# A nanobody against barstar

The target was barstar, the inhibitor of the ribonuclease barnase: MTATYVIEGREVTSLERFWRVIGEAVNGPGGYFGSNLDAFADCLRGGYGTPEDADFVIVWRDHEASRRALGHAETVRQLESRRDRAHPANRAAVQAELDRAAAGRGPTVFDWLVEIIESEAPGRLRLE

The starting nanobody, numbered sequentially along its chain rather than by an antibody scheme: QVQLVESGGGLVQAGGSLRLSCAASRSLFRLYVMGWYRQAPGKQRELVADINRDGETNYADSVKGRFTIARDNAKNTAYLQMNSLKPEDTAVYYCNALGVLFDTSNLWGQGTQVTVSS

Modelled complex:
């Protein structure tokens, strides 16, 4: 039987909120399914509550609400934090991506989440 | 975790060409800004070229017109084509993968030596 995990897109108001929403969707109230993008990618590979045979689907309801909340403004917020921690040799590259996001261009946090799911769990995402 | 393995370095005469490769061991390669840096003895590590996920490139002034960075997302590999090499290009060349939204975002290869003799 295919496991179905539902993300209520209207609850995803920031990246920090996404961690709570996905953790609850997969592992129930108070559940964990990653607390940063690295950990989320690891969780999708298996061993953290999804079926051993990877027979699951993630249904992202009202995903357009999530897309708006996780848009370029949220992406700027996240990149500013990473810029502050970036290795000096990489700071210009982080700044370039931040400048794109501030101009309303380039990939958003939403795009990153979708790409990670599609890469680590191909065929398992439905956007509704 | 992504591991980076550089290859293609070596000894070449001035005016010659080399192609460096940087192979990444994992999926999600296409989310990274891939870059090449170099460090000559007694100098600071400097950016040579980078290429973002959308294919936009940036080059150090000293290599513009001579070096070309490219990526092949199907092979999880970034390339640096180095033409018209000069003795001042002599350095250890390092591949870098920068996942700008990942917390463990700054990954470096072990380096490959490029030596350009006159």
């Amino acid at each position: 039987m295919t496991a179905t995990y539902v993300i209520e897109g209207r609850e995803v108001t920031s990246l920090e909120r996404f961690w709570r929403v996905i953790g609850e969707a997969v592992n129930g109230p108070g559940g964990y399914f990653g607390s940063n993008l690295d950990a989320f990618a690891d969780c999708l590979r298996g061993g953290y509550g999804t079926p051993e045979d990877a027979d699951f689907v993630i249904v992202w309801r009202d995903h357009e609400a999530s897309r708006r909340a996780l848009g370029h403004a949220e992406t700027v917020r996240q990149l500013e934090s990473r810029r502050d921690r970036a290795h000096p040799a990489n700071r210009a590259a982080v700044q370039a991506e931040l400048d794109r996001a501030a101009a309303g261009r380039g990939p958003t946090v939403f795009d990153w989440l979708v790409e990670i799911i599609e890469s680590e769990a191909p065929g398992r995402l439905r956007l509704e | 975790q992504v591991q980076l393995v550089e290859s293609g370095g070596g000894l070449v005469q001035a005016g010659g060409s080399l192609r460096l490769s940087c192979a990444a061991s994992r999926s999600l390669f296409r989310l990274y800004v891939m870059g090449w840096y170099r460090q000559a003895p007694g100098k600071q590590r400097e950016l040579v070229a980078d290429i973002n996920r959308d294919g936009e490139t940036n080059y150090a002034d000293s290599v513009k017109g001579r070096f070309t960075i490219a990526r092949d997302n199907a092979k999880n590999t970034a390339y640096l084509q180095m033409n018209s090499l000069k003795p001042e290009d002599t350095a250890v060349y390092y591949c870098n993968a920068l996942g700008v939204l990942f917390d463990t975002s700054n990954l470096w290869g072990q380096g490959t030596q490029v030596t350009v003799s006159s």

Every structure and every effect on binding described here was computed, and none was measured.

## CDR1 and CDR2 beside target E97

The first mutant was V33R/N52K. In the starting template, V33 of CDR1 lay against target E97, and N52 of CDR2 hydrogen-bonded to it. The pair was expected to hurt binding severely, and no reliable complex emerged. Although positive charges might seem to suit a glutamate, two long side chains may have crowded the site or been repelled by target R100.

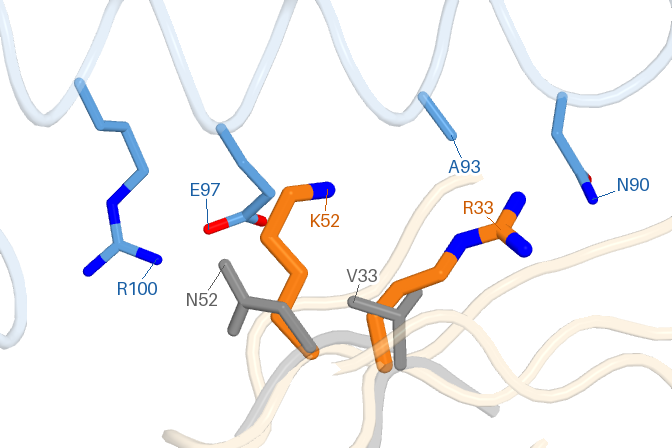
V33R/N52K near target N90, A93, E97 and R100, with old side chains in gray, new ones in orange and target residues in blue. Here and below, any dashes link polar atoms that lie close in one sampled model; the text goes by what most predictions agree on, which may be fewer bonds.

## The flanks of CDR3

N106S shortened a CDR3 residue that hydrogen-bonded to target N90. This was expected to help, and the mutant became the template. Serine kept the bond, while the binder's R53 gained a salt bridge to target E115 and CDR3 gave up some packing. A smaller polar group apparently sufficed, though the contacts did not clearly explain the gain.

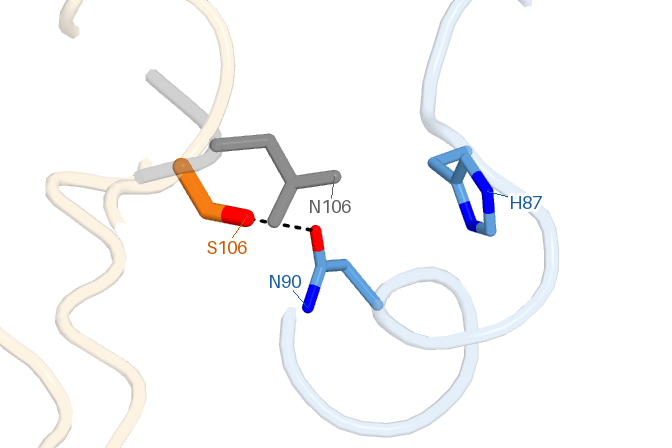
N106S beside target H87 and N90.

S27I/L98D altered a CDR1 serine that grazed target S119 and a CDR3 leucine resting on target N90. Heavy damage to binding was expected, and the binder could not be placed with confidence. Burying a carboxylate near target A93 and V94 could have been costly, but S27I may have contributed.

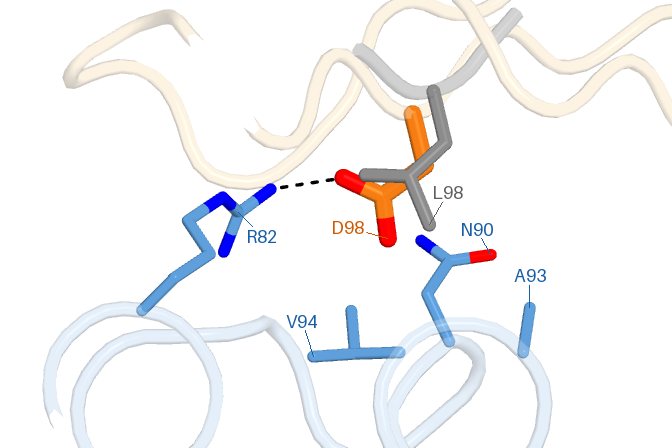
L98D among target R82, N90, A93 and V94.

## The hydrophobic patch and its charged rim

In L28A/D54P/F102Y, the binder's L28 had touched target I116, D54 had paired with target R100, and F102 had nestled among target L37, D38, W112 and I116. The combination was expected to hurt greatly. With no dependable structure, the cause stayed open: alanine offered less surface, proline constrained CDR2, and tyrosine brought a hydroxyl to a largely nonpolar site.

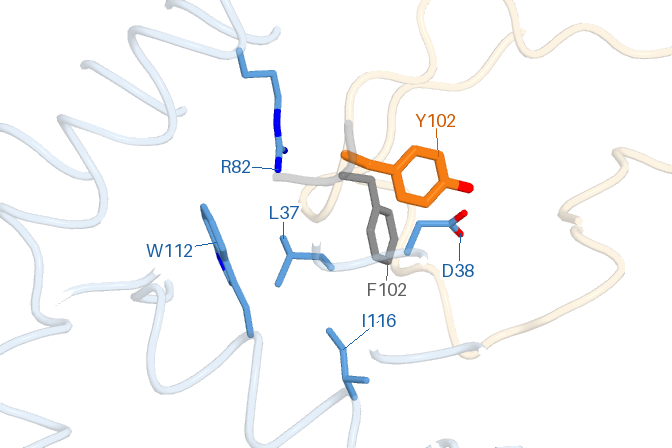
F102Y with target L37, D38, R82, W112 and I116.

D54W/E56W/T104K replaced two CDR2 acids, both salt-bridged to target R100 and E56 also to target R105, along with a CDR3 threonine hydrogen-bonded to target D38. A large loss was expected, and the binding mode became uncertain. Adding two bulky indoles while removing the threonine hydroxyl may have demanded too much rearrangement.

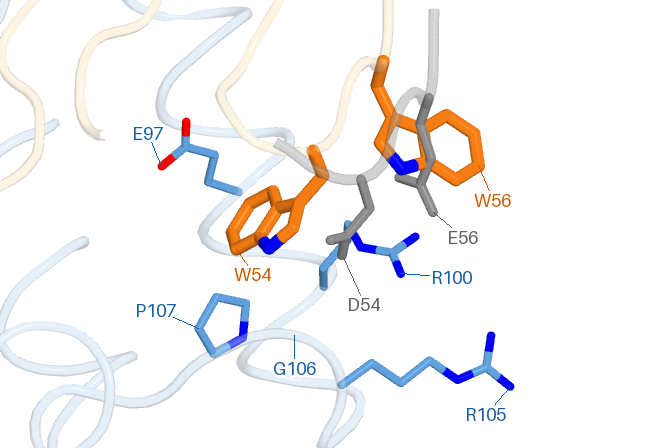
D54W/E56W near target E97, R100, R105, G106 and P107.

R53V/F102S removed an arginine that met target P107 and E115, and the phenylalanine set against target L37, D38, W112 and I116. These mutations were expected to hurt considerably. V53 still touched P107. S102 hydrogen-bonded to target D38 and, through its backbone, to target R82, but the ring's packing vanished, as did the bonds from the binder's L101 and D103 to R82. Polar contacts probably could not replace the buried ring, although R53V was not tested separately.

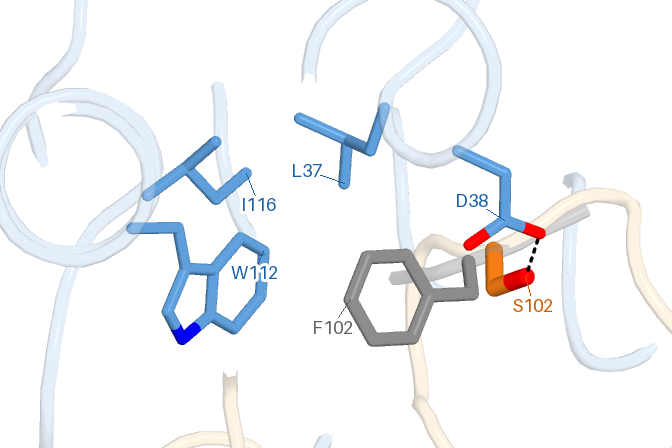
F102S facing target L37, D38, W112 and I116.

## The pocket around target L79

R26S/L101G changed a CDR1 arginine near the like-charged target R45 and a CDR3 leucine enclosed by target Q78, L79, V109 and W112. The pair was expected to hurt badly. S26 made no lasting contact, G101 only brushed the pocket, and the binder's L31 and F102 lost their hold on W112. An emptied pocket likely outweighed any relief from charge repulsion.

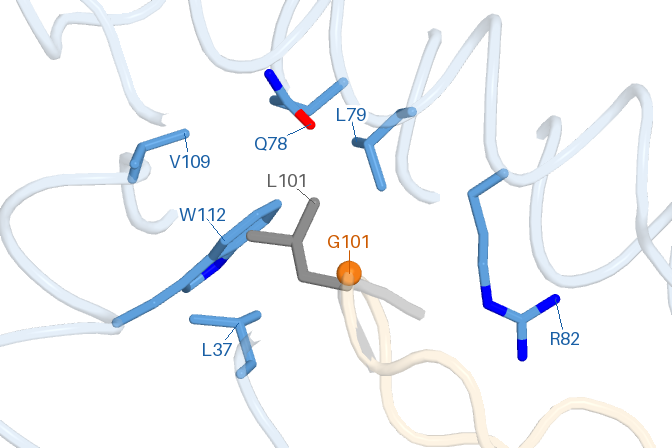
L101G amid target L37, Q78, L79, R82, V109 and W112.

L101F enlarged the same leucine, whose backbone also bonded to target R82. Alone, it was expected to hurt binding sharply. The ring kept target L79, W112 and the backbone bond, but exchanged target Q78 and V109 for E97 and P107. Farther away, the binder's Y37 and N96 lost hydrogen bonds to target A89 and N90. The pocket seemed to select for shape, with the flat ring shifting the binder's seat.

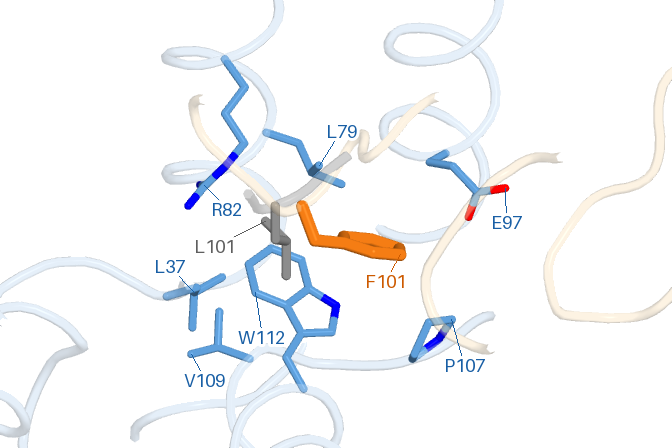
L101F with target L37, L79, R82, E97, P107, V109 and W112.

## Polar contacts around target D38 and E97

L28I/D103R/S106D involved the leucine on target I116, the serine bonded to target N90, and a CDR3 aspartate that formed salt bridges with target R82 and R85. The set was expected to hurt, and the template stayed. I28 moved to target S119, and D106 no longer bonded to N90. R103 lay on target N36 and kept a backbone bond to target D38, but lost the bridges. A positive charge near two arginines, or the missing N90 bond, could have been responsible.

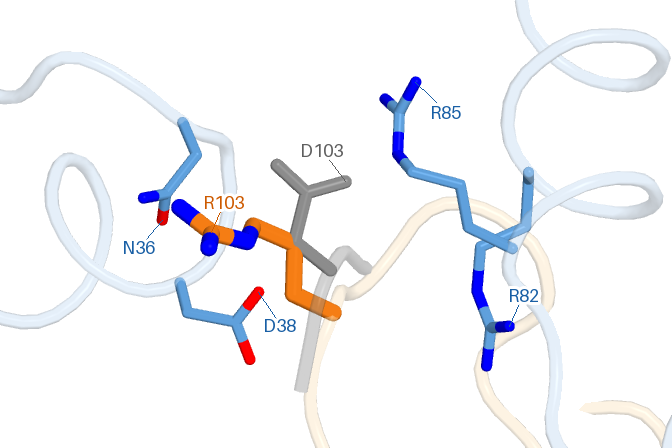
D103R near target N36, D38, R82 and R85.

N52T exchanged only the asparagine bonded to target E97. This modest substitution was expected to hurt a great deal. Threonine made just glancing contact with target E97 and R100, and the binder's R53 and N96 lost their links to target E115 and N90. The shorter, branched side chain probably lacked the reach and geometry of the amide.

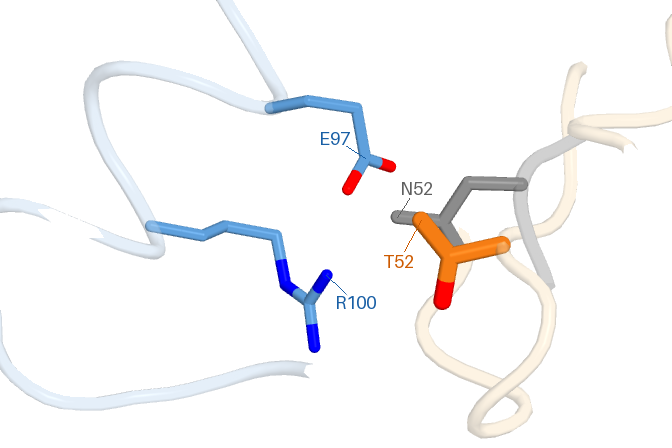
N52T beside target E97 and R100.

D54E/D103S lengthened the acid paired with target R100 and removed the one paired with target R82 and R85. Binding was expected to stay about the same, so neither mutation was kept. E54 preserved its salt bridge, while S103 rested on target N36 and retained the backbone bond to target D38. The bridges from position 103 appeared dispensable, perhaps because exposed ion pairs barely repay the cost of shedding water.

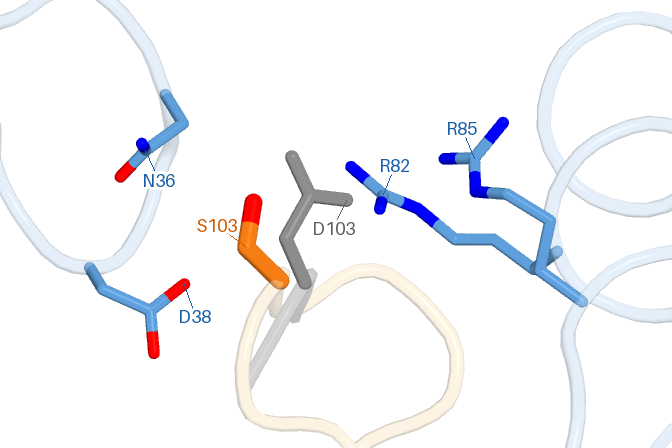
D103S with target N36, D38, R82 and R85.

L31N/N52Y altered a CDR1 leucine lying on target W112 and E115, together with the asparagine bonded to target E97. It was expected to hurt profoundly, and no trustworthy arrangement was found. Asparagine would cover the tryptophan poorly, and tyrosine was unlikely to reproduce the compact amide's bond. Either could have been enough.

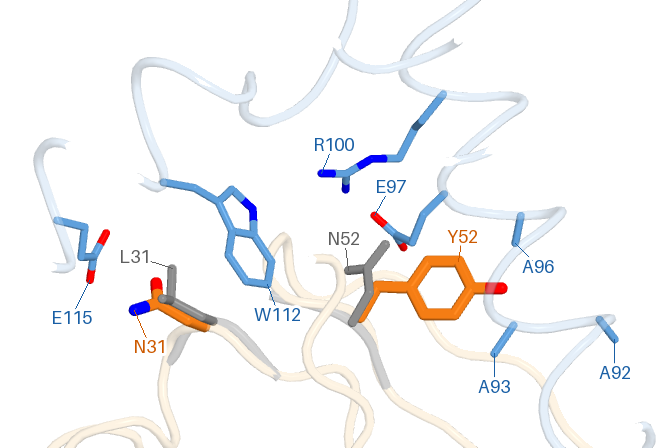
L31N/N52Y overlaid on the template's pose, near target A93, E97, R100, W112 and E115.

## The edges of the interface

In V33I/R53M/D103Y, the binder's V33 had only skimmed target A93 and E97, R53 had met target P107 and E115, and D103 had paired with target R82 and R85. Together the mutations were expected to help, and all entered the template. I33 packed against E97, M53 stayed on P107, and Y103 kept the backbone bond to target D38. The binder's L101 also regained target L37. Closer nonpolar packing plausibly outweighed the lost salt bridges, though no single mutation could be credited.

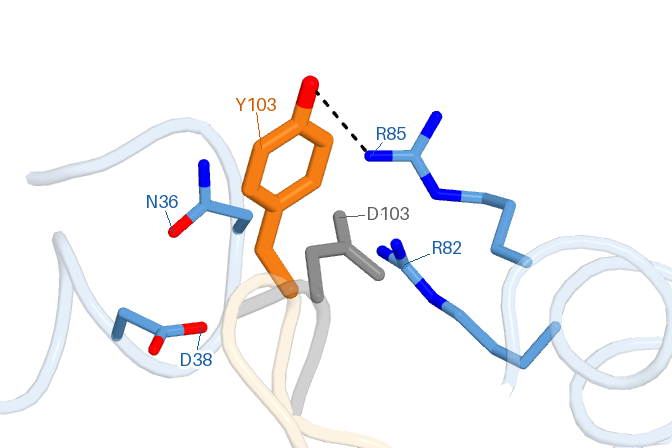
D103Y beside target N36, D38, R82 and R85.

D54E/E56H changed both CDR2 acids that paired with target R100. This too was expected to help, and the mutant became the template. E54 settled against target P107 and H56 against R100, with neither forming a salt bridge. Histidine can stack on an arginine without burying a charge of its own, which may have been favorable, but the two effects were not separated.

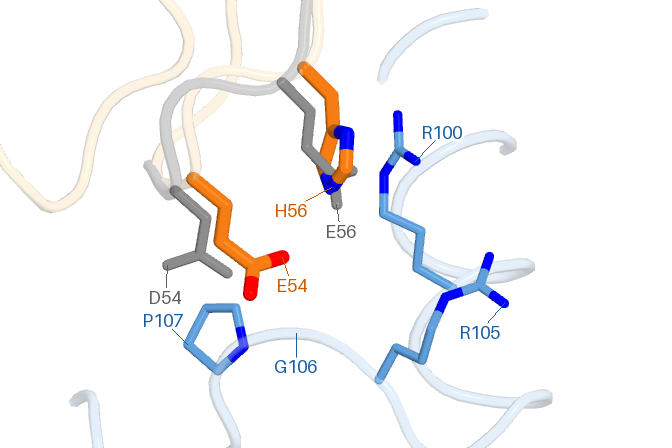
D54E/E56H near target R100, R105, G106 and P107.

S27N/L31G/Y103L replaced the serine at the fringe of target S119, the leucine covering target W112, E115 and I116, and the tyrosine that now leaned on target N36. A steep decline in binding was expected, and the complex could not be modelled convincingly. Stripping away the side chain at position 31 was a plausible cause, although the other mutations could not be excluded.

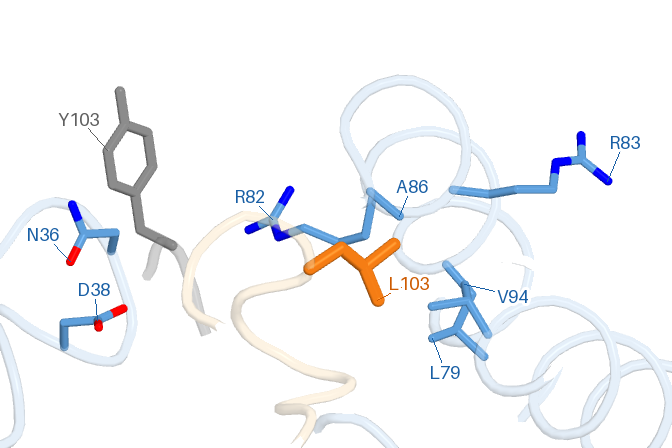
Y103L overlaid on the template's pose, near target N36, D38, L79, R82 and R83.

## The surface from target W112 to R100

L31I/E54D/L101F altered the leucine over target W112, the glutamate on target P107 and the leucine in the pocket at target L79. The trio was expected to hurt substantially. I31 kept target E115 and I116 but left W112, as did the binder's F102, and D54 made only faint contacts. F101 again missed target Q78 and V109 and now lacked the backbone bond to target R82. Given its earlier result alone, L101F probably accounted for much of the loss.

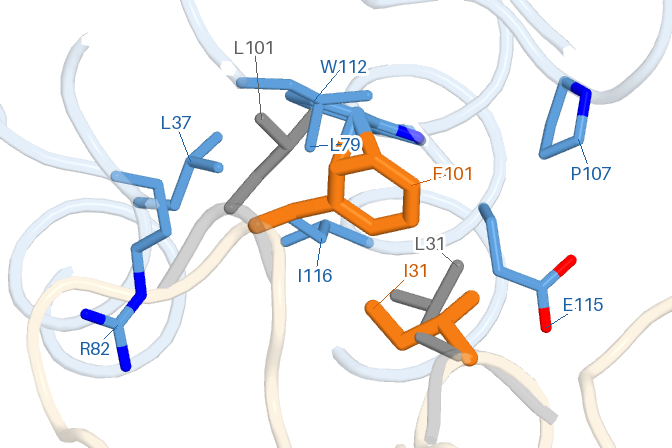
L31I/L101F among target L37, L79, R82, P107, W112, E115 and I116.

H56Y swapped the ring that lay on target R100. It was expected to make little difference, and histidine was retained. Tyrosine packed on the same arginine, suggesting that either flat ring could serve.

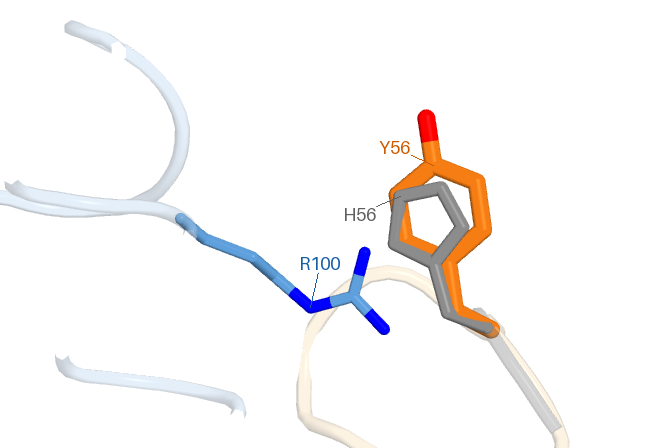
H56Y against target R100.

## The assembled interface

The best design carried V33I/R53M/D54E/E56H/D103Y/N106S. It was expected to bind far better than the starting nanobody, and its interface was predicted with confidence.

Its sequence was: QVQLVESGGGLVQAGGSLRLSCAASRSLFRLYIMGWYRQAPGKQRELVADINMEGHTNYADSVKGRFTIARDNAKNTAYLQMNSLKPEDTAVYYCNALGVLFYTSSLWGQGTQVTVSS

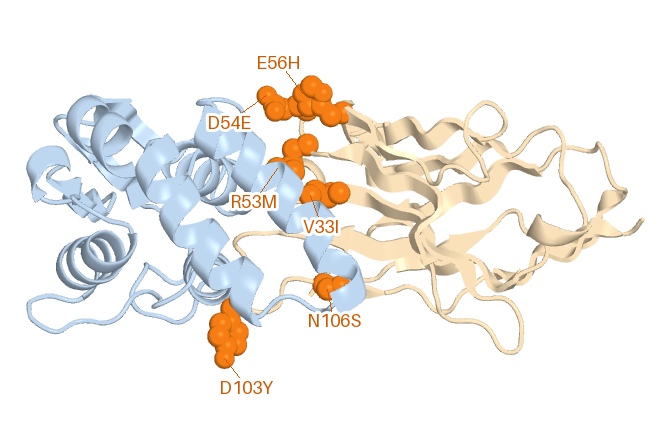
The final complex, with the target in pale blue, the binder in pale orange and side chains that differ from the start as orange spheres.

The predictions favored a closely fitted hydrophobic core around target W112, built from the binder's L31, V100, L101 and F102. Position 101 preferred leucine to phenylalanine in the pocket at target L79. Every mutant that changed L31, L98, L101 or F102 was expected to hurt greatly, though only L101F was tested alone.

Around that core, the predictions favored precise polar contacts: asparagine at binder position 52 for target E97, serine at 106 for target N90, and backbone bonds from CDR3 to target D38 and R82. At the rim, packing could replace salt bridges, with isoleucine at binder position 33, methionine at 53 and glutamate at 54 on target P107, histidine or tyrosine at 56 on target R100, and tyrosine at 103 by target N36. The changes to avoid, as modelled, were shrinking or reshaping the core, putting polar groups into it, replacing N52, and crowding target E97 with long positive side chains.